Interface edits in a minibinder against a DUF1499 domain-containing protein

The target is a DUF1499 domain-containing protein, possibly a single domain of it. The site spans several helices, the adjoining loops and an exposed strand, and mixes nonpolar patches with arginines.

Target sequence: MSACAGTQVPPYGIREGELPPCADARTCLSSHPDEREVAQADVLEYDGTRREGRSALAAVIQGFPGARIVSSHRTYLRVEFTGSVFREGDEFYFQSETMVDEVEFYFPPQRNIIHVRAAARAGPIDRDRGRDRFRALQTLIREYQDRSGQSSLRL

Starting minibinder, 86 residues: MREITRRVERDPFGDEVERLDVTFRDEDGRVIGTAVILHYPDNPNVYSVAFWENGPPSEGLAGIVDSEEEAIRAAEEAARRFHRRR

Backbone model:
């Protein structure tokens, strides 16, 4: 490996079929349990086929302000998020910020889940910001898929 | 005033998606904000819509709606709401 000094031996990506756990819970949030059997975030869930899950995630992410897709494969997505999200009523509000979180999404085979891993580009991650983003993504994925199966407005 | 650009592109996973990019301007031609509307053809009743005001500071909102017309209306209402706050 002819990586530069620093973290060039891949800080991102799938290794041995998994998103790796956080080496230090202060530096990232991962849905994959660490050696203490502790996950720092919950997986996202989706219904239907993995393709349907991919479409739901893609539709939702491209609606997030400041989301920039930096790497993608059929079962993997890495996105840079600049900003935070909060909920007011039935709407999700977004606020632009200068910090950047690198967030990875992985669709394992044979399960209707999405593993997630988030780390701030610099310094420790804001855990509330990271978890709030995952919660918003999960809610929007559910809303997307509820409408896909039948109208969720129930007029 | 709004401008709408429509195209079919591939999403990050390689699946086809229809994308509308909407730009909202005031009477002086200044950009108030922008929106992105996404629609997968095999999912005919679902549209994602997101709006961002032209900043700074920049705020936005997002939602899921049942039709392209509703998505455009939601984006227009967001543009007016954020513009009125200024």
């Amino acid at each position: 490996m002819s990586a530069c000094a620093g973290t060039q031996v891949p800080p991102y990506g799938i290794r041995e079929g998994e998103l790796p756990p956080c080496a230090d819970a202060r530096t990232c949030l991962s849905s994959h349990p660490d050696e203490r059997e502790v996950a720092q975030a919950d997986v996202l869930e989706y219904d239907g086929t993995r393709r349907e899950g991919r479409s739901a995630l893609a539709a939702v992410i491209q609606g997030f302000p400041g989301a920039r897709i930096v790497s993608s494969h059929r079962t993997y997505l890495r996105v840079e998020f600049t900003g935070s999200v909060f909920r007011e009523g039935d709407e999700f509000y977004f606020q632009s910020e200068t910090m950047v979180d690198e967030v990875e999404f992985y669709f394992p085979p044979q399960r209707n889940i999405i593993h997630v891993r988030a780390a701030a580009r610099a310094g420790p991650i804001d855990r509330d910001r990271g978890r709030d983003r995952f919660r918003a993504l999960q809610t929007l994925i559910r809303e997307y898929q509820d409408r896909s199966g039948q109208s969720s407005l129930r007029l | 005033m709004r401008e709408i650009t429509r195209r079919v592109e591939r999403d990050p996973f390689g699946d086809e998606v229809e994308r509308l990019d909407v730009t909202f301007r005031d009477e002086d031609g200044r950009v108030i904000g922008t929106a992105v509307i996404l629609h997968y053809p095999d999912n005919p009743n679902v549209y994602s819509v997101a709006f961002w005001e032209n900043g700074p500071p920049s705020e936005g909102l997002a939602g899921i709606v049942d039709s392209e017309e509703e998505a455009i209306r939601a984006a227009e209402e967001a543009a007016r709401r954020f513009h009125r706050r200024r």

All structures and binding effects described here are computed, not measured. Each mutant is built on and compared with the reference, the best design up to that point. Edits always refer to the binder, and target residues are marked as such.

D42A/V46F changes two loop residues: D42 forms a salt bridge with target R51, and V46 rests against target Y144, R147 and S148. Predicted affinity is maintained, and the starting design remains the reference. F46 still meets target Y144 and R147, while A42 makes no lasting contact. The salt bridge appears dispensable, unless the larger ring offsets its loss.

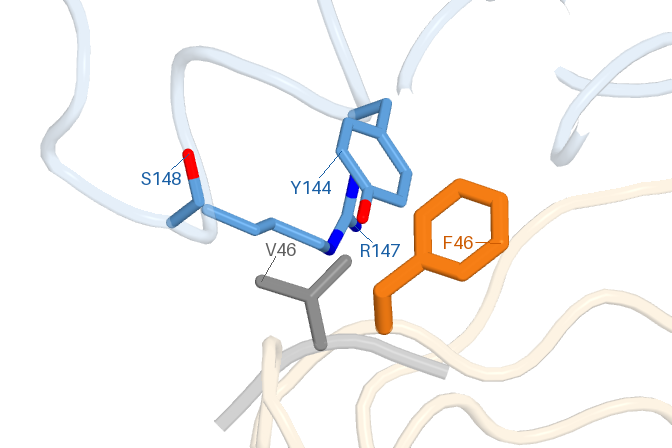
V46F beside target Y144, R147 and S148, with the old side chain in gray, the new one in orange and target residues in blue. The close-ups each come from a single predicted structure, whose polar contacts are dashed; the description keeps to bonds found in a majority of the models.

D42N/I64R alters the same aspartate along with I64, a strand residue that lies against target Y144 and R147 and bonds to the latter through its backbone. The pair makes a far poorer predicted binder. The pose shifts, R64 bonds to the backbone of target Y144 and D146, and N42 only grazes the surface. Since D42A is tolerated in the previous mutant, the likelier cause is the positive charge placed near target R147.

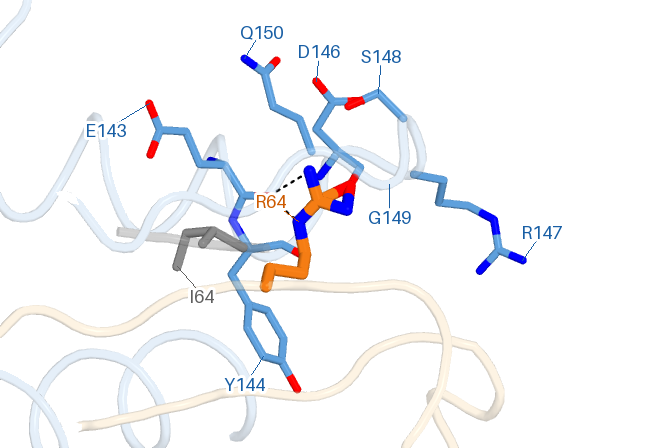
I64R near target Y144, D146 and R147.

F13P/G60P replaces F13, a loop residue nestled among target R54, A58, R74, L77 and F107, and G60, whose backbone pairs with that of target F94. The mutant shows greatly reduced predicted binding and cannot be placed reliably on the target. Proline lacks an amide hydrogen and may disrupt the strand pairing, though losing the F13 ring could matter as much.

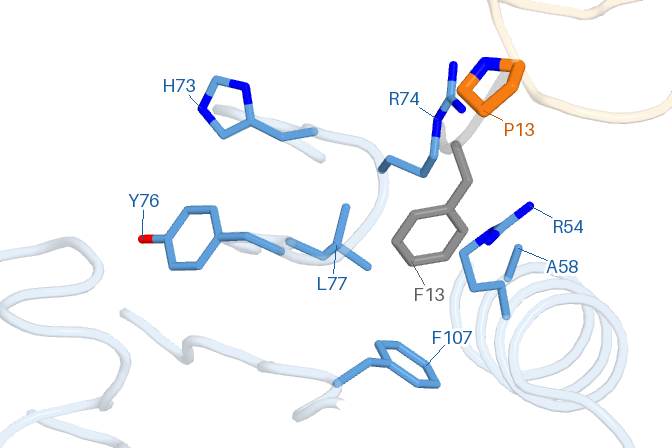
F13P laid onto the reference pose, near target R54, A58, R74, L77 and F107.

D21E lengthens a strand residue that has no steady contact with the target. The complex is expected to be about as stable as before, and the edit is not retained. E21 keeps the charge and likewise stays off the interface.

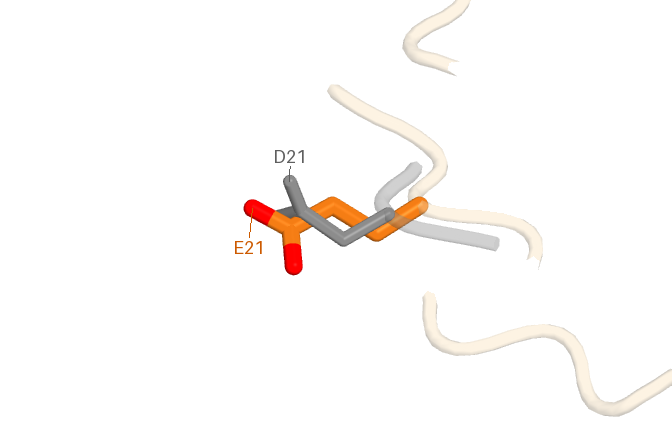
D21E, with no target residue close enough to draw.

Y40K/A62L changes Y40, which touches target S55 from a loop, and A62, a strand residue against target F94. Computed affinity holds level, so the reference stands. K40 hydrogen-bonds to target S55, and L62 reaches target F64, F92 and L140. These gains may be cancelled elsewhere, as F13 leaves target R74 and F107 and D15 loses its salt bridge to target R54.

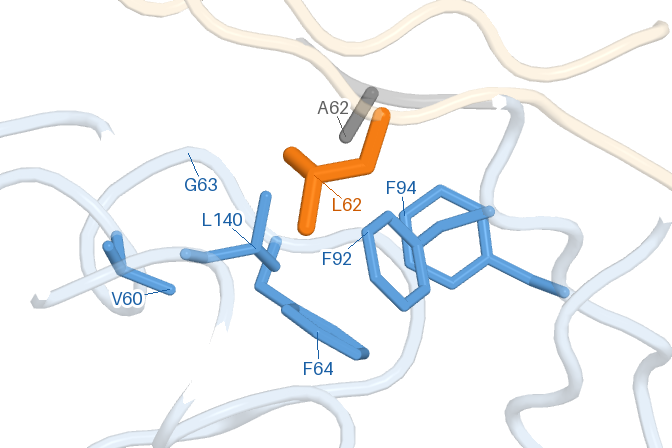
A62L among target F64, F92, F94 and L140.

D11I/G60T replaces D11, a strand residue touching target A58, and the glycine paired with target F94. The result is a much poorer binder in the model, with no dependable bound position. A branched side chain at position 60 may crowd the pairing, but the two edits are not tested separately.

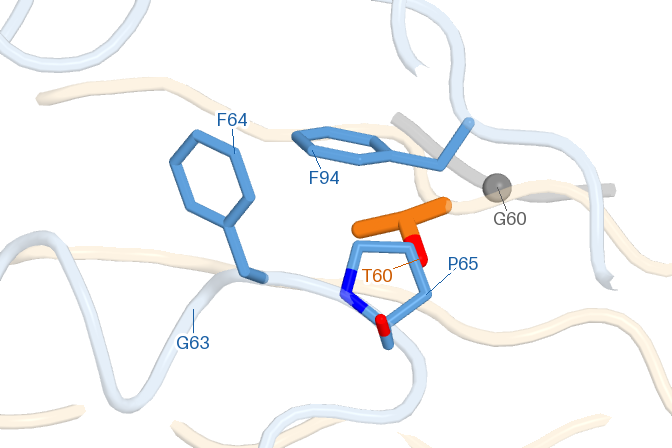
G60T laid onto the reference pose, near target G63, F64, P65 and F94.

F13Y/S48D adds a hydroxyl to the ring beside target L77 and F107, and a charge at S48, a strand residue that hydrogen-bonds to the backbone of target A59. Predicted binding is sharply reduced, and no convincing complex emerges. Aspartate cannot donate a hydrogen bond as serine does, and the tyrosine may not fit its pocket; either could be responsible.

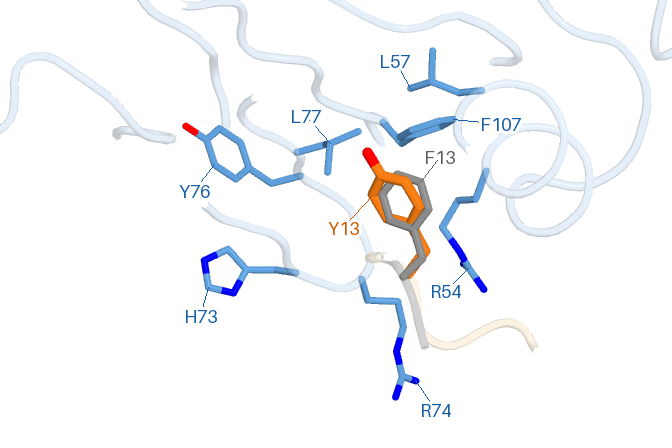
F13Y laid onto the reference pose, near target R54, R74, L77 and F107.

E9L/F13V changes E9, a strand residue that brushes target Q62, and shrinks F13 in its pocket. The complex is expected to be far less stable. L9 makes no lasting contact, and V13 keeps target R54 and A58 but misses target R74, L77 and F107. An underfilled pocket is the likely reason.

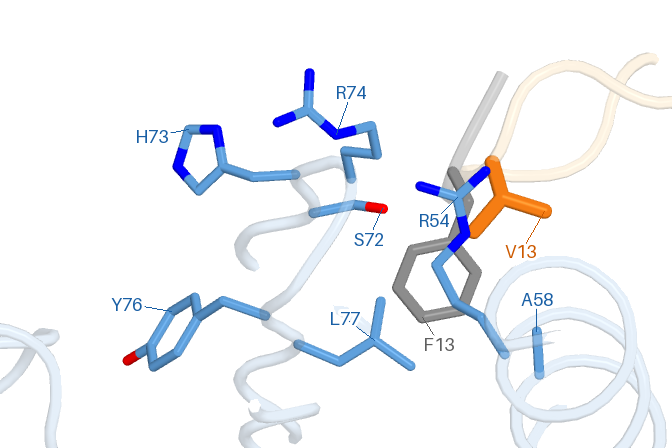
F13V near target R54, A58, R74 and L77.

V46Q/E59L replaces the valine on target Y144, R147 and S148, together with E59, a strand residue in slight contact with target F94 and Q95. Modelled affinity decreases steeply. In a shifted pose, Q46 bonds to the backbone of target Y144, and L59 finds a nonpolar patch including target F64, F92 and L140. S58 loses its backbone pairing with target S96, suggesting that the new packing cannot make up for a disturbed arrangement.

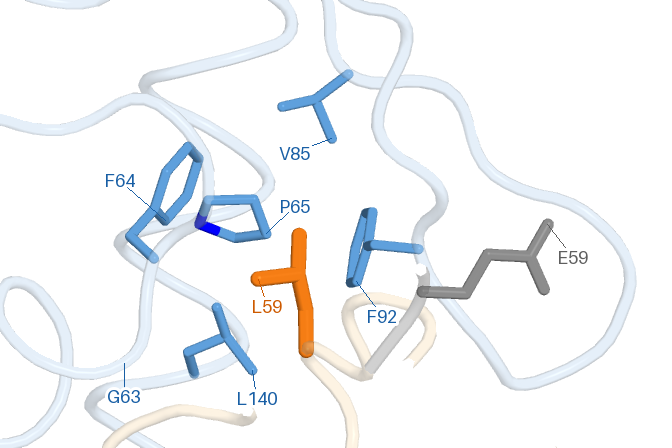
E59L with the old binder laid onto the new pose, near target F64, P65, V85, F92 and L140.

E59T/V65G alters two residues of the same strand, E59 skimming target F94 and Q95 and V65 skimming target R147. It makes a far poorer predicted binder. Both new residues remain marginal, so the contacts do not explain the result, although glycine may loosen the strand.

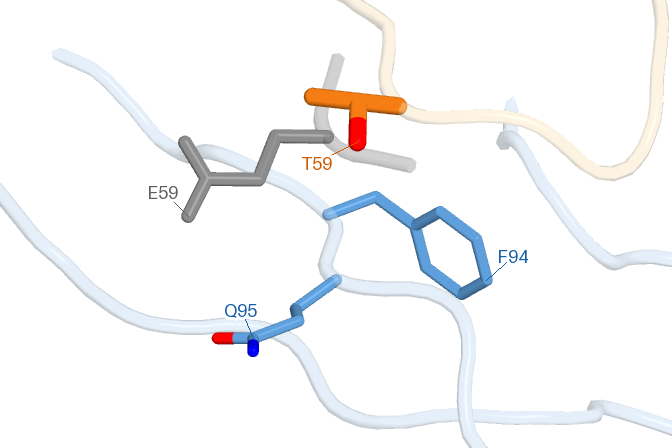
E59T beside target F94 and Q95.

F13M/Y40W exchanges the pocket phenylalanine and the tyrosine on target S55. The mutant shows essentially unchanged predicted binding and is not carried forward. The pose shifts, with M13 against target R54, A58, I69, S72 and L77, and W40 against target A59 and Q62. Methionine seems long enough to occupy a pocket that valine leaves partly empty.

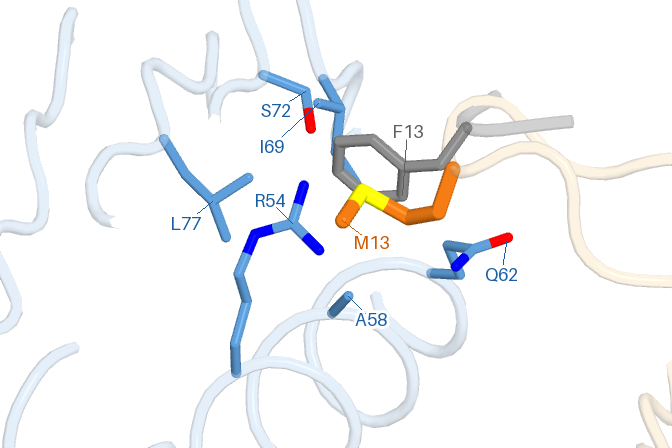
F13M with the old binder laid onto the new pose, near target R54, A58, I69, S72 and L77.

S58Y enlarges a loop residue whose backbone pairs with target S96. The modelled complex is about as stable as before, and the reference is kept. Y58 preserves the bond and adds packing on the same residue, which suggests that the backbone matters more here than the side chain.

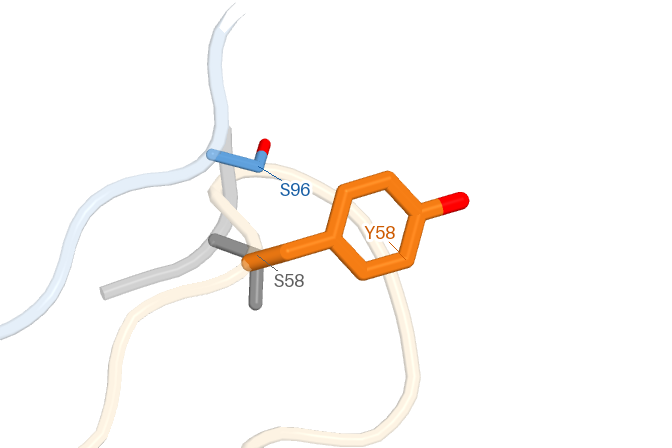
S58Y beside target S96.

V46E puts an acid where valine meets target Y144, R147 and S148. Predicted affinity decreases greatly, and the binder has no reliable placement. Despite the nearby arginine, this spot appears to need nonpolar packing, consistent with the earlier pairs in which phenylalanine is tolerated and glutamine fares badly.

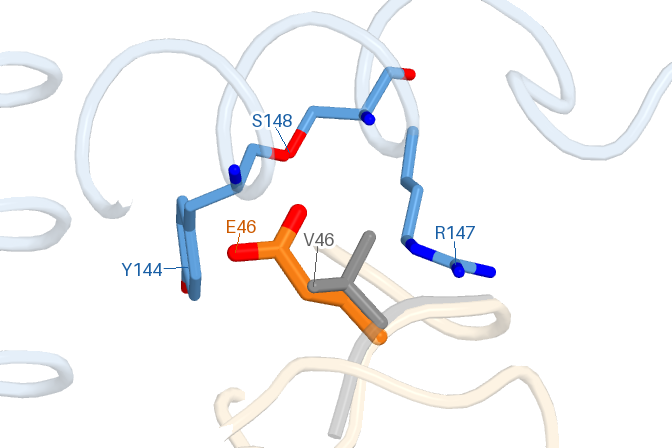
V46E laid onto the reference pose, near target Y144, R147 and S148.

D15N/F82A neutralizes D15, a strand residue salt-bridged to target R51 and R54, and trims F82, a helix residue against target Y93. The design becomes a much poorer binder in the model. N15 keeps only a hydrogen bond to target R51, A82 loses contact, and binder R81 no longer bonds to target Y93. Lost charge pairing and lost aromatic packing may both contribute.

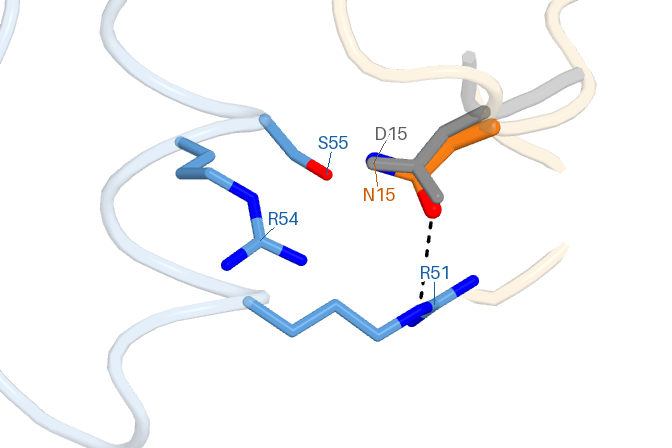
D15N near target R51, R54 and S55.

L38I changes the branching of a strand residue lying on target A59 and Q62. The mutant shows improved predicted binding and becomes the reference. I38 keeps the same partners, while Y40 gains packing on target A59 and a hydrogen bond to target Q62, and A50 reaches target P65. Isoleucine favors strand geometry and may help seat these neighbors.

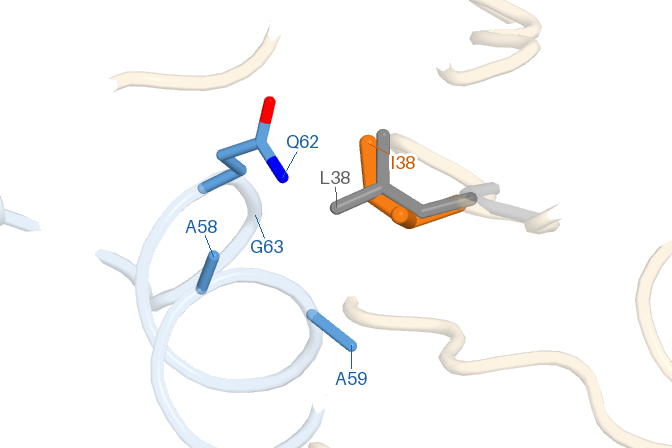
L38I near target A58, A59, Q62 and G63.

D66S replaces a loop aspartate that, in the L38I reference, forms a salt bridge with target R147. The complex is expected to be about equally stable, and D66 stays. S66 hydrogen-bonds to the same arginine and I64 gains contact with target L140, which may compensate for the lost charge.

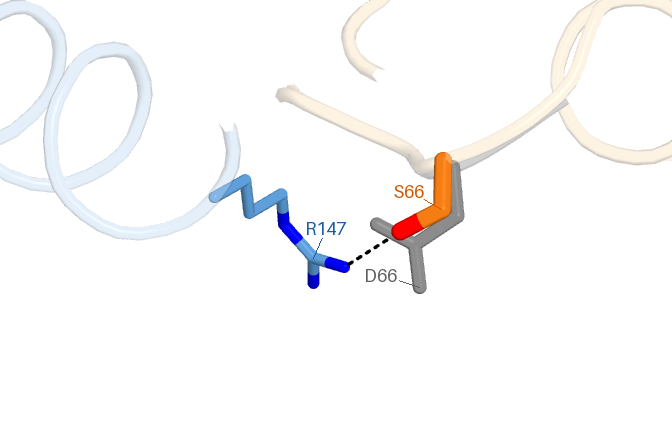
D66S beside target R147.

E59M/L61T changes two strand residues, E59, now resting on target Q95, and L61, against target Y93. Predicted affinity increases, and both edits are carried forward. M59 contacts target F86 as well as Q95, whereas T61 only brushes the target and A62 loses a backbone bond to target F92. The added methionine packing is a plausible source of the gain, as is threonine's preference for strands, but neither edit is isolated.

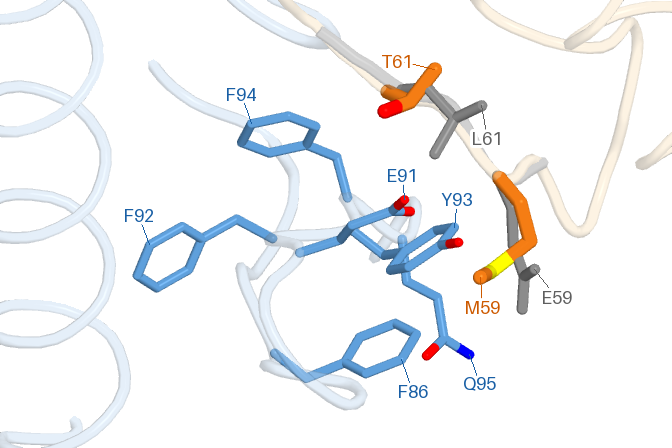
E59M/L61T near target F86, F92, Y93, F94 and Q95.

The best design overall is L38I/E59M/L61T. It is predicted to bind far better than the starting design, and its interface is modelled with confidence.

Final sequence: MREITRRVERDPFGDEVERLDVTFRDEDGRVIGTAVIIHYPDNPNVYSVAFWENGPPSMGTAGIVDSEEEAIRAAEEAARRFHRRR

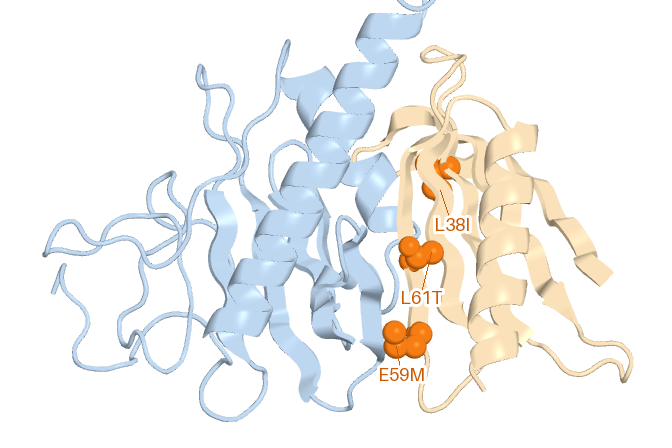
The final complex, with the target in pale blue, the binder in pale orange and side chains that differ from the start as orange spheres.

The predictions favor a binder that covers several nonpolar patches while pairing its backbone, at positions 58 and 60, with target S96 and F94. Position 13 suits a large nonpolar side chain, phenylalanine or possibly methionine, that reaches target L77. Positions 46 and 64 suit nonpolar residues against target Y144 and R147. At the center, isoleucine is preferred to leucine at position 38, with S48 bonding to the backbone of target A59, and M59 with T61 is favored as a pair. D15, facing target R51 and R54 in the starting design, and F82, on target Y93, are best retained, while positions 21, 58 and 66 accept the substitutions tried.

The clearest edit to avoid is glutamate at position 46. On the evidence of paired edits only, the predictions also disfavor proline, valine or tyrosine at 13, glutamine at 46, aspartate at 48, proline or threonine at 60, arginine at 64 and glycine at 65. New contacts alone do not ensure better predicted binding, particularly when they displace existing ones.